One glutamate stood out at the binding site on the DUF1579 domain-containing protein from Methylobacterium: a whole stretch of the starting antibody's backbone made hydrogen bonds to it. It lay on a face built largely of strands and dotted with other acidic residues.

Target sequence: MSSIRERLQGRWRITETGTWDSDDLDLVEPAFIAFEPNGAGEFRFVAVVAGLDCAYSQTDVGFRFQGSDEGDEVFGEGWAEADGADTIHGEIAFWNGDETTFKARRWPRS

Starting antibody Fv: VH: QITLKESGPTLVKPTQTLTLTCSFSGFSLSTHGARVGWIRQPPGKALEWLALIKGFGLQSHTTSLKTRLTISKDTSKNQVVLTMTNMDPVDTATYYCARRVVIVSNDYYYFDIWGQGTTVTVSS VL: ELVLTQPPSVSAAPGQKVTISCSGSSSNIGDYGVSWYQQLPGTAPKLLIYDNNKRPSGIPDRFSGSKSGTSATLGITGLQTGDEADYYCGTSVDGRSIWVFGGGTELTVL

Co-folded model of the target and the binder:
Amino acid sequence: MSSIRERLQGRWRITETGTWDSDDLDLVEPAFIAFEPNGAGEFRFVAVVAGLDCAYSQTDVGFRFQGSDEGDEVFGEGWAEADGADTIHGEIAFWNGDETTFKARRWPRS
Amino acid sequence: QITLKESGPTLVKPTQTLTLTCSFSGFSLSTHGARVGWIRQPPGKALEWLALIKGFGLQSHTTSLKTRLTISKDTSKNQVVLTMTNMDPVDTATYYCARRVVIVSNDYYYFDIWGQGTTVTVSS
Amino acid sequence: ELVLTQPPSVSAAPGQKVTISCSGSSSNIGDYGVSWYQQLPGTAPKLLIYDNNKRPSGIPDRFSGSKSGTSATLGITGLQTGDEADYYCGTSVDGRSIWVFGGGTELTVL
Repeated sequence: MSSIRERLQGRWRITETGTWDSDDLDLVEPAFIAFEPNGAGEFRFVAVVAGLDCAYSQTDVGFRFQGSDEGDEVFGEGWAEADGADTIHGEIAFWNGDETTFKARRWPRS
Repeated sequence: QITLKESGPTLVKPTQTLTLTCSFSGFSLSTHGARVGWIRQPPGKALEWLALIKGFGLQSHTTSLKTRLTISKDTSKNQVVLTMTNMDPVDTATYYCARRVVIVSNDYYYFDIWGQGTTVTVSS
Repeated sequence: ELVLTQPPSVSAAPGQKVTISCSGSSSNIGDYGVSWYQQLPGTAPKLLIYDNNKRPSGIPDRFSGSKSGTSATLGITGLQTGDEADYYCGTSVDGRSIWVFGGGTELTVL
């Protein structure tokens, strides 16, 4: 069995959030979250672009993030865990107290 | 089986700082989705939510007590700590910690597991 | 004040039905799920209803919940003397990082 790190790494297409409808998610580009082997990552949804600093537990990946929303600084934390063979779910929490759940499906780069 | 247990002093004097610890058994705070809240209940009165801490230390607090509350997390000890400054007799209450969980599909939150509570009396 | 409104007390005879209301606003019950907590005398609160109308394992189906608009209702049928307790509703507020409980309802079974 692959480690949780291996299971969660890669790119994931965000298909739902608690905060935004699917049409709004892809405002600028198809929404996604990606976890890289070196513990870095990124997510993009609506007009938000953020870089991640990831840490893994035995069952999930947690991350701190920093980025931009149309030029305004955003930062916070989040987490994701497997919700099926090719699906994950989690939460993104912003510094200002806003938070959302999300669901994503595996979205290979090639 | 998941359990939570509060610990700390049962008596503090006015103006002192209260420190309470919530210890977890049966799940790990190193899991980043774990959310922990503190709730109090003065004798004969309603539940009052106080604060919540998230996986990397982001926290929120009830507005009326925001300047008096700090919550911290020690993942290695599997513990969460509430600190409340400038205690007053009106702060006499039973203090509970509880786990907050989410149903991701509905984006709804609730407190599924509660500690037994610890009673704190603030008296000179 | 971030308090949901509940009646202070309700009462009924064994075997009867009661309902306990929980009134809020669009910024809490209107936008978020409601949960209910039972507090038996001298004990900690216990989750009774979550996600508006769902029961955790071990809670009998004579406990029910519903939500309409900015109000929620806990229903209890077949009242037993062991149901004497305080009942609290709770929900999220603006951005989900803030929580609020109702003022509580004392149920007496006469």

Antibody residues are marked VH or VL and numbered sequentially along each chain; unmarked residues belong to the target. The glutamate was Glu77, held by CDR-H2. CDR-H1 lay against Asp60, while basic VH side chains paired with Glu91 and Glu99. Every structure, and every gain, loss or lack of effect, was a computed estimate rather than a measurement.

## Variant 1

Changing VH Phe56 to Leu and VL Ser92 to Arg made the antibody more likely to bind, by the model. In CDR-H2, the leucine kept the ring's packing against Gly62, Phe63, Arg64 and Glu77 and added a backbone hydrogen bond to Arg64. In CDR-L3, the long arginine reached the Glu99 backbone, whereas the serine had made no lasting contact. Either could explain the gain, and both were carried forward.

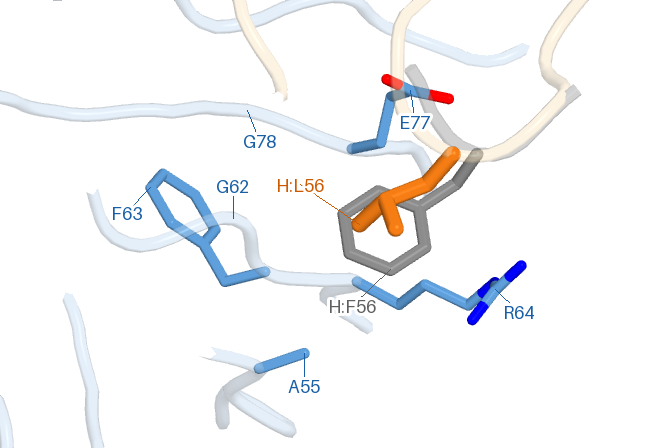
VH Phe56 to Leu, with the old side chain gray, the new one orange, and target residues including Gly62, Phe63, Arg64 and Glu77 blue. The close-ups each come from a single predicted structure, whose polar contacts are dashed; the text goes by what most predictions agree on, which may be fewer bonds.

## Variant 2

With VH Arg35 to Gly and VH Leu56 to Val, predicted binding became far less likely. The CDR-H1 arginine had formed a salt bridge with Glu91, which glycine cannot do, and valine has less reach than leucine. The model could not place this variant reliably, so both explanations remained inferences.

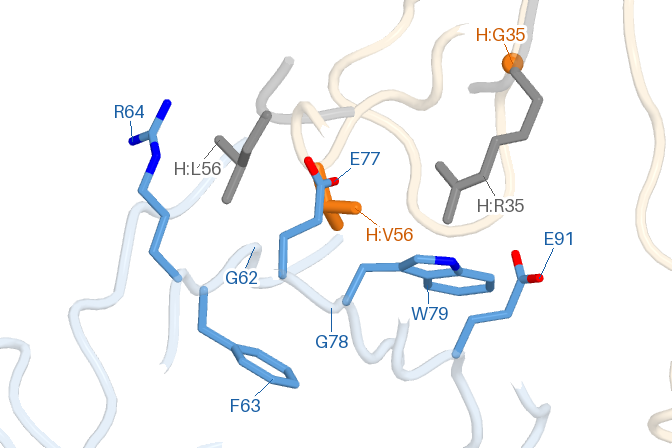
VH Arg35 to Gly and VH Leu56 to Val, overlaid on the earlier pose near Arg64, Glu77 and Glu91.

## Variant 3

VH Gly55 to Pro, together with VL Gly95 to Asn, left the antibody far less likely to bind in the model. The CDR-H2 glycine had made a backbone hydrogen bond to Glu77; proline, rigid and lacking an amide hydrogen, only grazed that residue. The asparagine kept the backbone bond to Glu99 and added packing on Asp98, making proline the likelier cause.

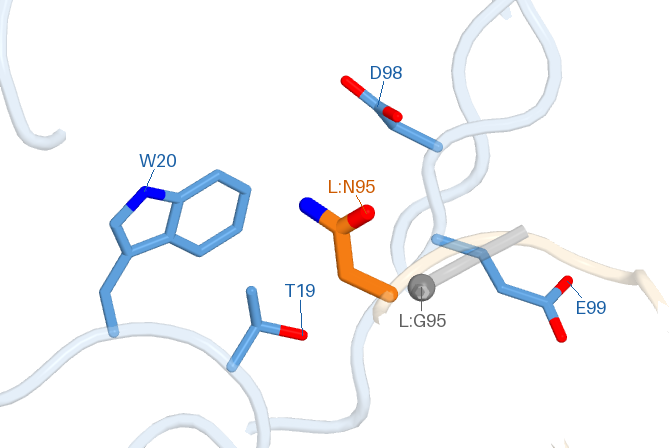
VL Gly95 to Asn, beside Asp98 and Glu99.

## Variant 4

Changing VH Lys54 and VH Gly57 both to Ser sharply lowered the modelled likelihood of binding. The lysine had rested on Ala93 and paired with Glu99, and the glycine backbone had bonded to Glu77. No dependable structure emerged, but losing the charge or restricting the CDR-H2 turn could have been responsible.

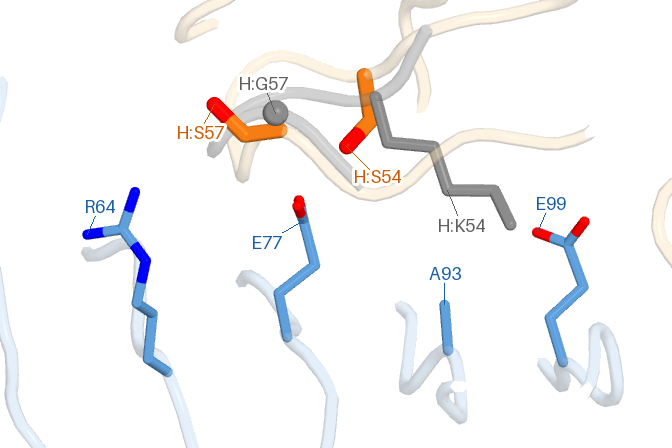
VH Lys54 to Ser and VH Gly57 to Ser, overlaid on the earlier pose near Glu77, Ala93 and Glu99.

## Variant 5

The variant carrying VH His32 to Trp and VL Ser97 to Asp was much less likely to bind, by the model. Tryptophan packed along Ala55 and Asp60 to Gly62 but lost histidine's side-chain hydrogen bonds to Asp60 and Gly62. The aspartate put a negative charge beside Glu99, to which serine had hydrogen-bonded. Repulsion was a plausible cause, though it was not tested alone.

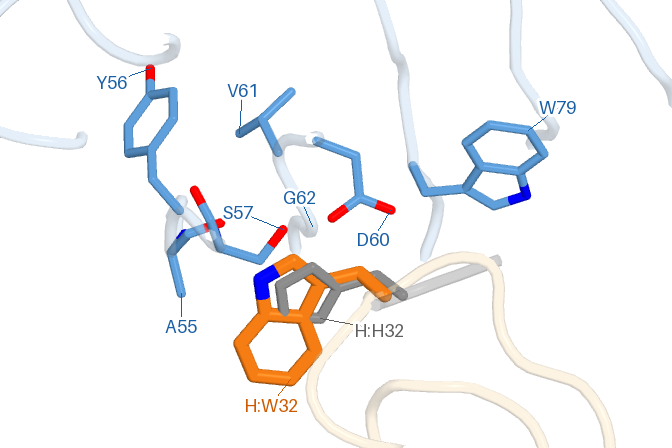
VH His32 to Trp, beside Ala55, Asp60, Val61 and Gly62.

## Variant 6

VH His32 to Tyr, on its own, raised the predicted likelihood of binding. Tyrosine also gave up histidine's side-chain hydrogen bonds, but it kept the packing on Tyr56, Asp60 and Gly62 and extended it to Ala55, Ser57 and Val61. Hydrogen bonds formed from VH Gly33 to Asp60 and from VH Asp107 to Thr101. Broader coverage apparently outweighed the lost bonds, and the change was kept.

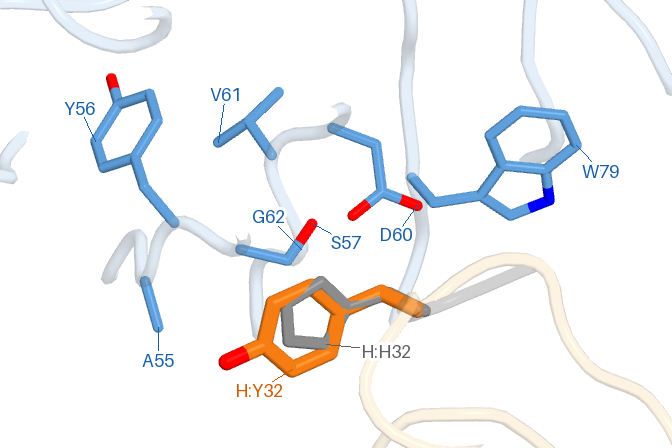
VH His32 to Tyr, beside Ala55, Tyr56, Ser57 and Asp60.

## Variant 7

After the changes VH Arg35 to Lys and VL Arg92 to His, the model judged binding less likely than for the best design so far. Lysine preserved the salt bridge with Glu91, whereas histidine lost arginine's packing and hydrogen bond at Glu99. That pointed toward the shorter VL side chain without clearing the lysine.

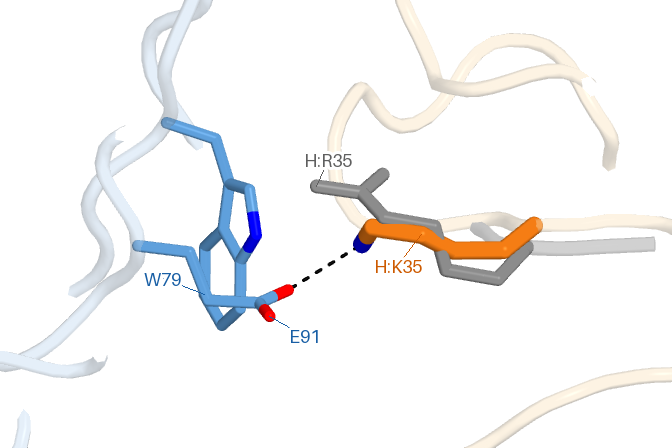
VH Arg35 to Lys, beside Trp79 and Glu91.

## Variant 8

VH Tyr109 to Arg and VL Ile98 to Asp gave an antibody more likely to bind, according to the model. In CDR-H3, tyrosine had hydrogen-bonded to Glu91 and packed on Glu99; arginine formed salt bridges with both, a natural match for neighbouring carboxylates. Neither residue at VL position 98 touched the target steadily. The contacts suggested the arginine mattered more, but the changes were never separated, and both were carried forward.

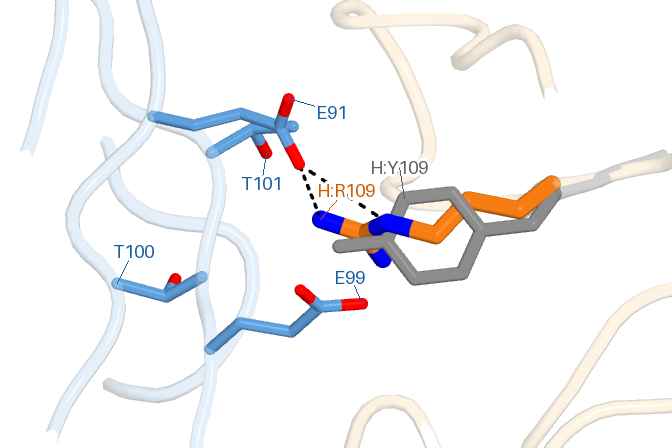
VH Tyr109 to Arg, beside Glu91 and Glu99.

## Variant 9

With VL Gly95 to Lys and VL Arg96 to Leu, modelled binding was about as likely as before. The lysine added a salt bridge with Asp98 and kept the backbone bond to Glu99. The leucine packed on Gly97, as arginine had, and also on Asp98. These extra contacts brought no evident benefit, and neither change was kept.

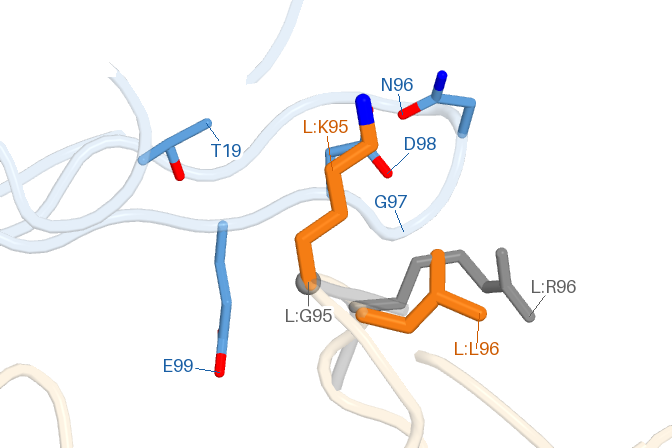
VL Gly95 to Lys and VL Arg96 to Leu, beside Gly97, Asp98 and Glu99.

## Variant 10

VH Thr31 to Ser left the predicted likelihood of binding essentially unchanged. Both side chains merely brushed Ser57, Thr59 and Asp60, so the methyl group probably contributed little. The threonine stayed.

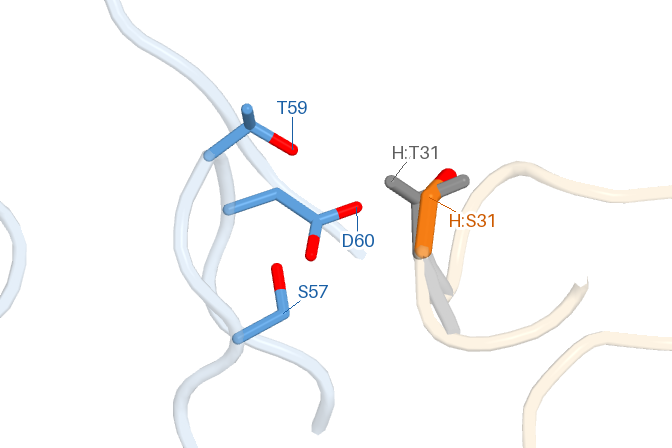
VH Thr31 to Ser, beside Ser57, Thr59 and Asp60.

## Variant 11

Combining VH Val102 to Met with VL Gly95 to Glu made binding less likely in the model. Methionine reached beyond valine's contact with Glu91 to Trp79 and Thr101, but VH Arg100 lost its salt bridge with Glu91, and other CDR-H3 contacts with Thr101 disappeared. The new glutamate lost glycine's backbone bond to Glu99. Crowding in CDR-H3, repulsion from the acidic target, or both may have contributed.

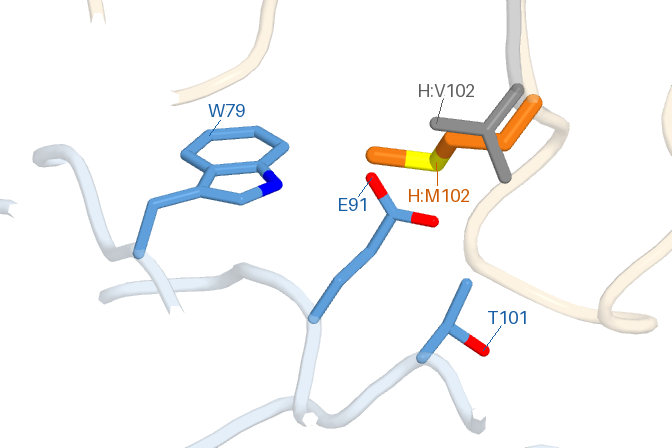
VH Val102 to Met, beside Trp79, Glu91 and Thr101.

## Variant 12

VH Leu58 to His and VH Val104 to Gln produced a variant far less likely to bind, by the model. Leucine had packed on Glu77, Ala93 and Trp95, and valine on His89, Thr101 and Lys103. Polar replacements may have suited these patches poorly, although the predicted complex was too uncertain to show how.

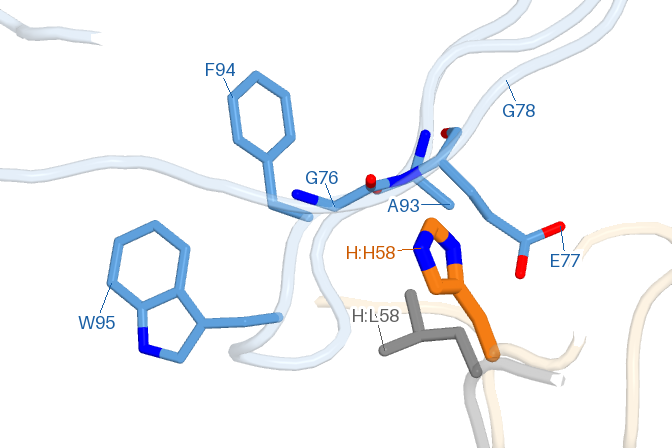
VH Leu58 to His, overlaid on the earlier pose near Glu77, Ala93 and Trp95.

## Variant 13

When VH Lys54 alone was changed to Trp, the computed likelihood of binding fell. The ring packed on Glu77, Glu91, Ala93 and Glu99, but the salt bridge with Glu99 vanished, as did the backbone bond from VH Val104 to Thr101. Among these glutamates, charge seemed more useful than bulk.

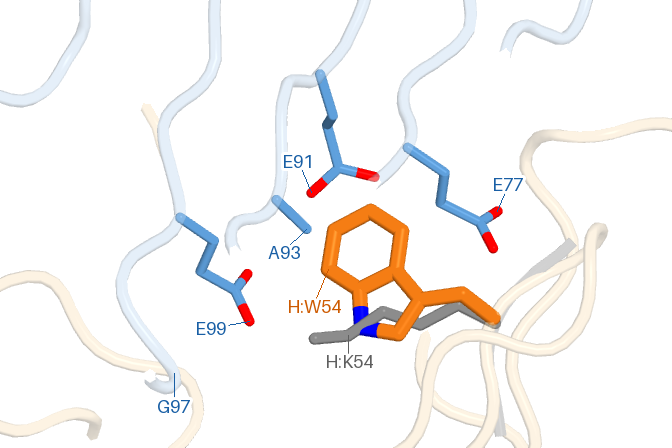
VH Lys54 to Trp, among Glu77, Glu91, Ala93 and Glu99.

## Variant 14

VL Asp94 to Pro made the antibody less likely to bind, by the model. The aspartate had scarcely met Asp98, yet with proline in its place VL Gly95 lost its backbone bond to Glu99 and VL Arg96 its packing on Gly97. Proline probably reshaped CDR-L3, and a new salt bridge from VL Arg92 to Glu99 did not compensate.

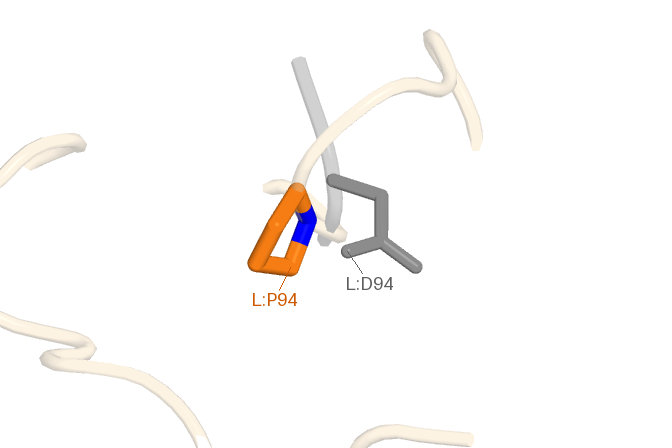
VL Asp94 to Pro, with no target residue near enough to be drawn.

## Variant 15

Changing VH Tyr32 to Gln and VH Val102 to His made predicted binding far less likely. The first change removed the ring that had covered the region around Asp60, and the second put a larger, polar group where valine had met Glu91. Without a trustworthy pose, their effects could not be traced.

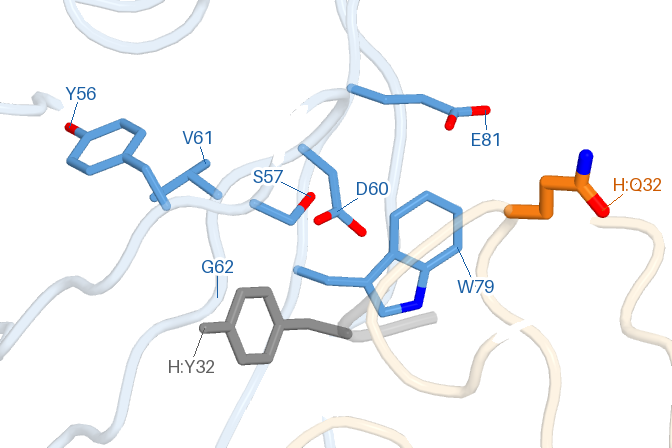
VH Tyr32 to Gln, overlaid on the earlier pose near Tyr56, Ser57 and Asp60.

## Variant 16

The single change VH Val102 to Lys greatly reduced the modelled likelihood of binding. Lysine left valine's partner, Glu91, to pack on Trp79 and pair with Glu81. Meanwhile VH Lys54 lost its salt bridge with Glu99, and VH Val104 its hold on Thr101. As with methionine, a longer side chain appeared to gain contacts at its neighbours' expense.

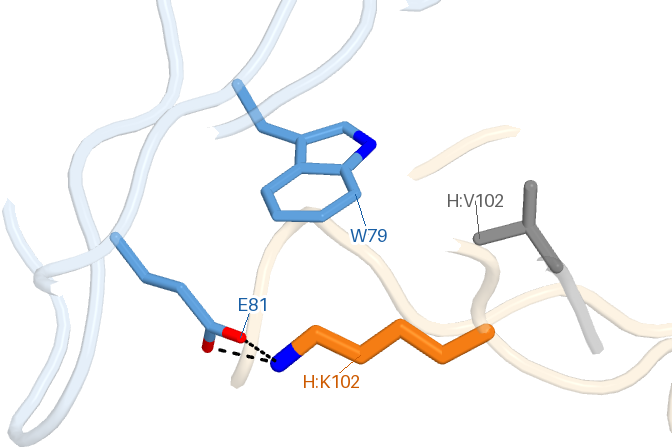
VH Val102 to Lys near Trp79 and Glu81, with the earlier antibody overlaid on the new pose.

## Variant 17

With VH Leu58 to Thr and VL Arg96 to Ser, the antibody was far less likely to bind in the model. Threonine hydrogen-bonded to Glu77 but lost leucine's packing there and on Ala93 and Trp95. Serine only skimmed Gly97, where arginine had packed, and VH Arg100 lost its salt bridge with Glu91. Lost hydrophobic packing would fit variant 12 as well, though neither variant isolated it.

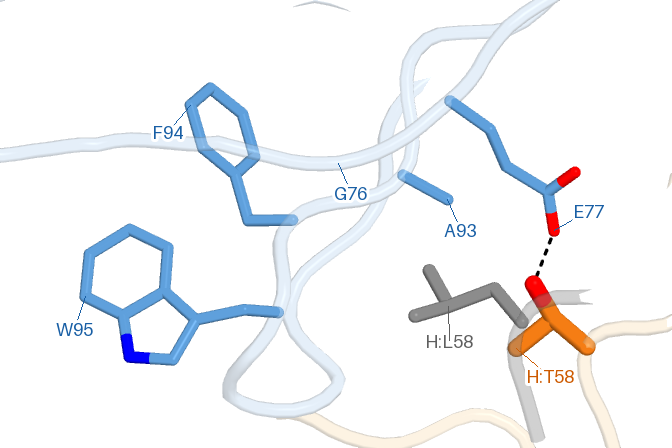
VH Leu58 to Thr, beside Glu77, Ala93 and Trp95.

## The final design and the target's preferences

Variant 8 was the best design overall and, by the model, far more likely to bind than the starting antibody. It carried VH His32 to Tyr, VH Phe56 to Leu, VH Tyr109 to Arg, VL Ser92 to Arg and VL Ile98 to Asp.

Final sequence: VH: QITLKESGPTLVKPTQTLTLTCSFSGFSLSTYGARVGWIRQPPGKALEWLALIKGLGLQSHTTSLKTRLTISKDTSKNQVVLTMTNMDPVDTATYYCARRVVIVSNDYRYFDIWGQGTTVTVSS VL: ELVLTQPPSVSAAPGQKVTISCSGSSSNIGDYGVSWYQQLPGTAPKLLIYDNNKRPSGIPDRFSGSKSGTSATLGITGLQTGDEADYYCGTRVDGRSDWVFGGGTELTVL

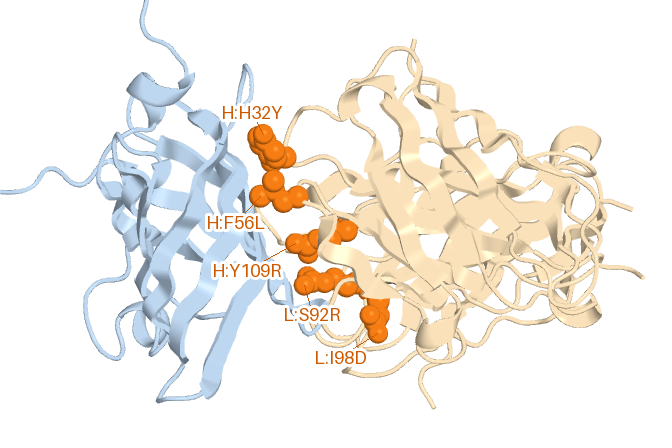
The final complex, with the target pale blue, the antibody pale orange and the side chains that differ from the start as orange spheres.

The predictions favored positive charge aimed at Glu91 and Glu99, supplied by VH Arg35, VH Lys54, VH Arg100 and VH Arg109, with VL Arg92 reaching the Glu99 backbone. Around this core they favored tyrosine at VH 32, leucines at VH 56 and VH 58, and compact valines at VH 102 and VH 104. Glycines at VH 55 and VH 57 accompanied the backbone bonding to Glu77, while the CDR-L3 backbone held Gly97 and Glu99. Of these side-chain preferences, only those at VH 32, VH 54 and VH 102 were tested by single changes.

The predictions argued against proline at VH 55 or VL 94, acidic residues at VL 95 or VL 97, and polar replacements at VH 58, although most of that evidence came from paired changes. They also disfavored removing the charge at VH 54 or lengthening VH 102. Even on this acidic face, a new salt bridge was no predicted advantage when established contacts were lost along with it.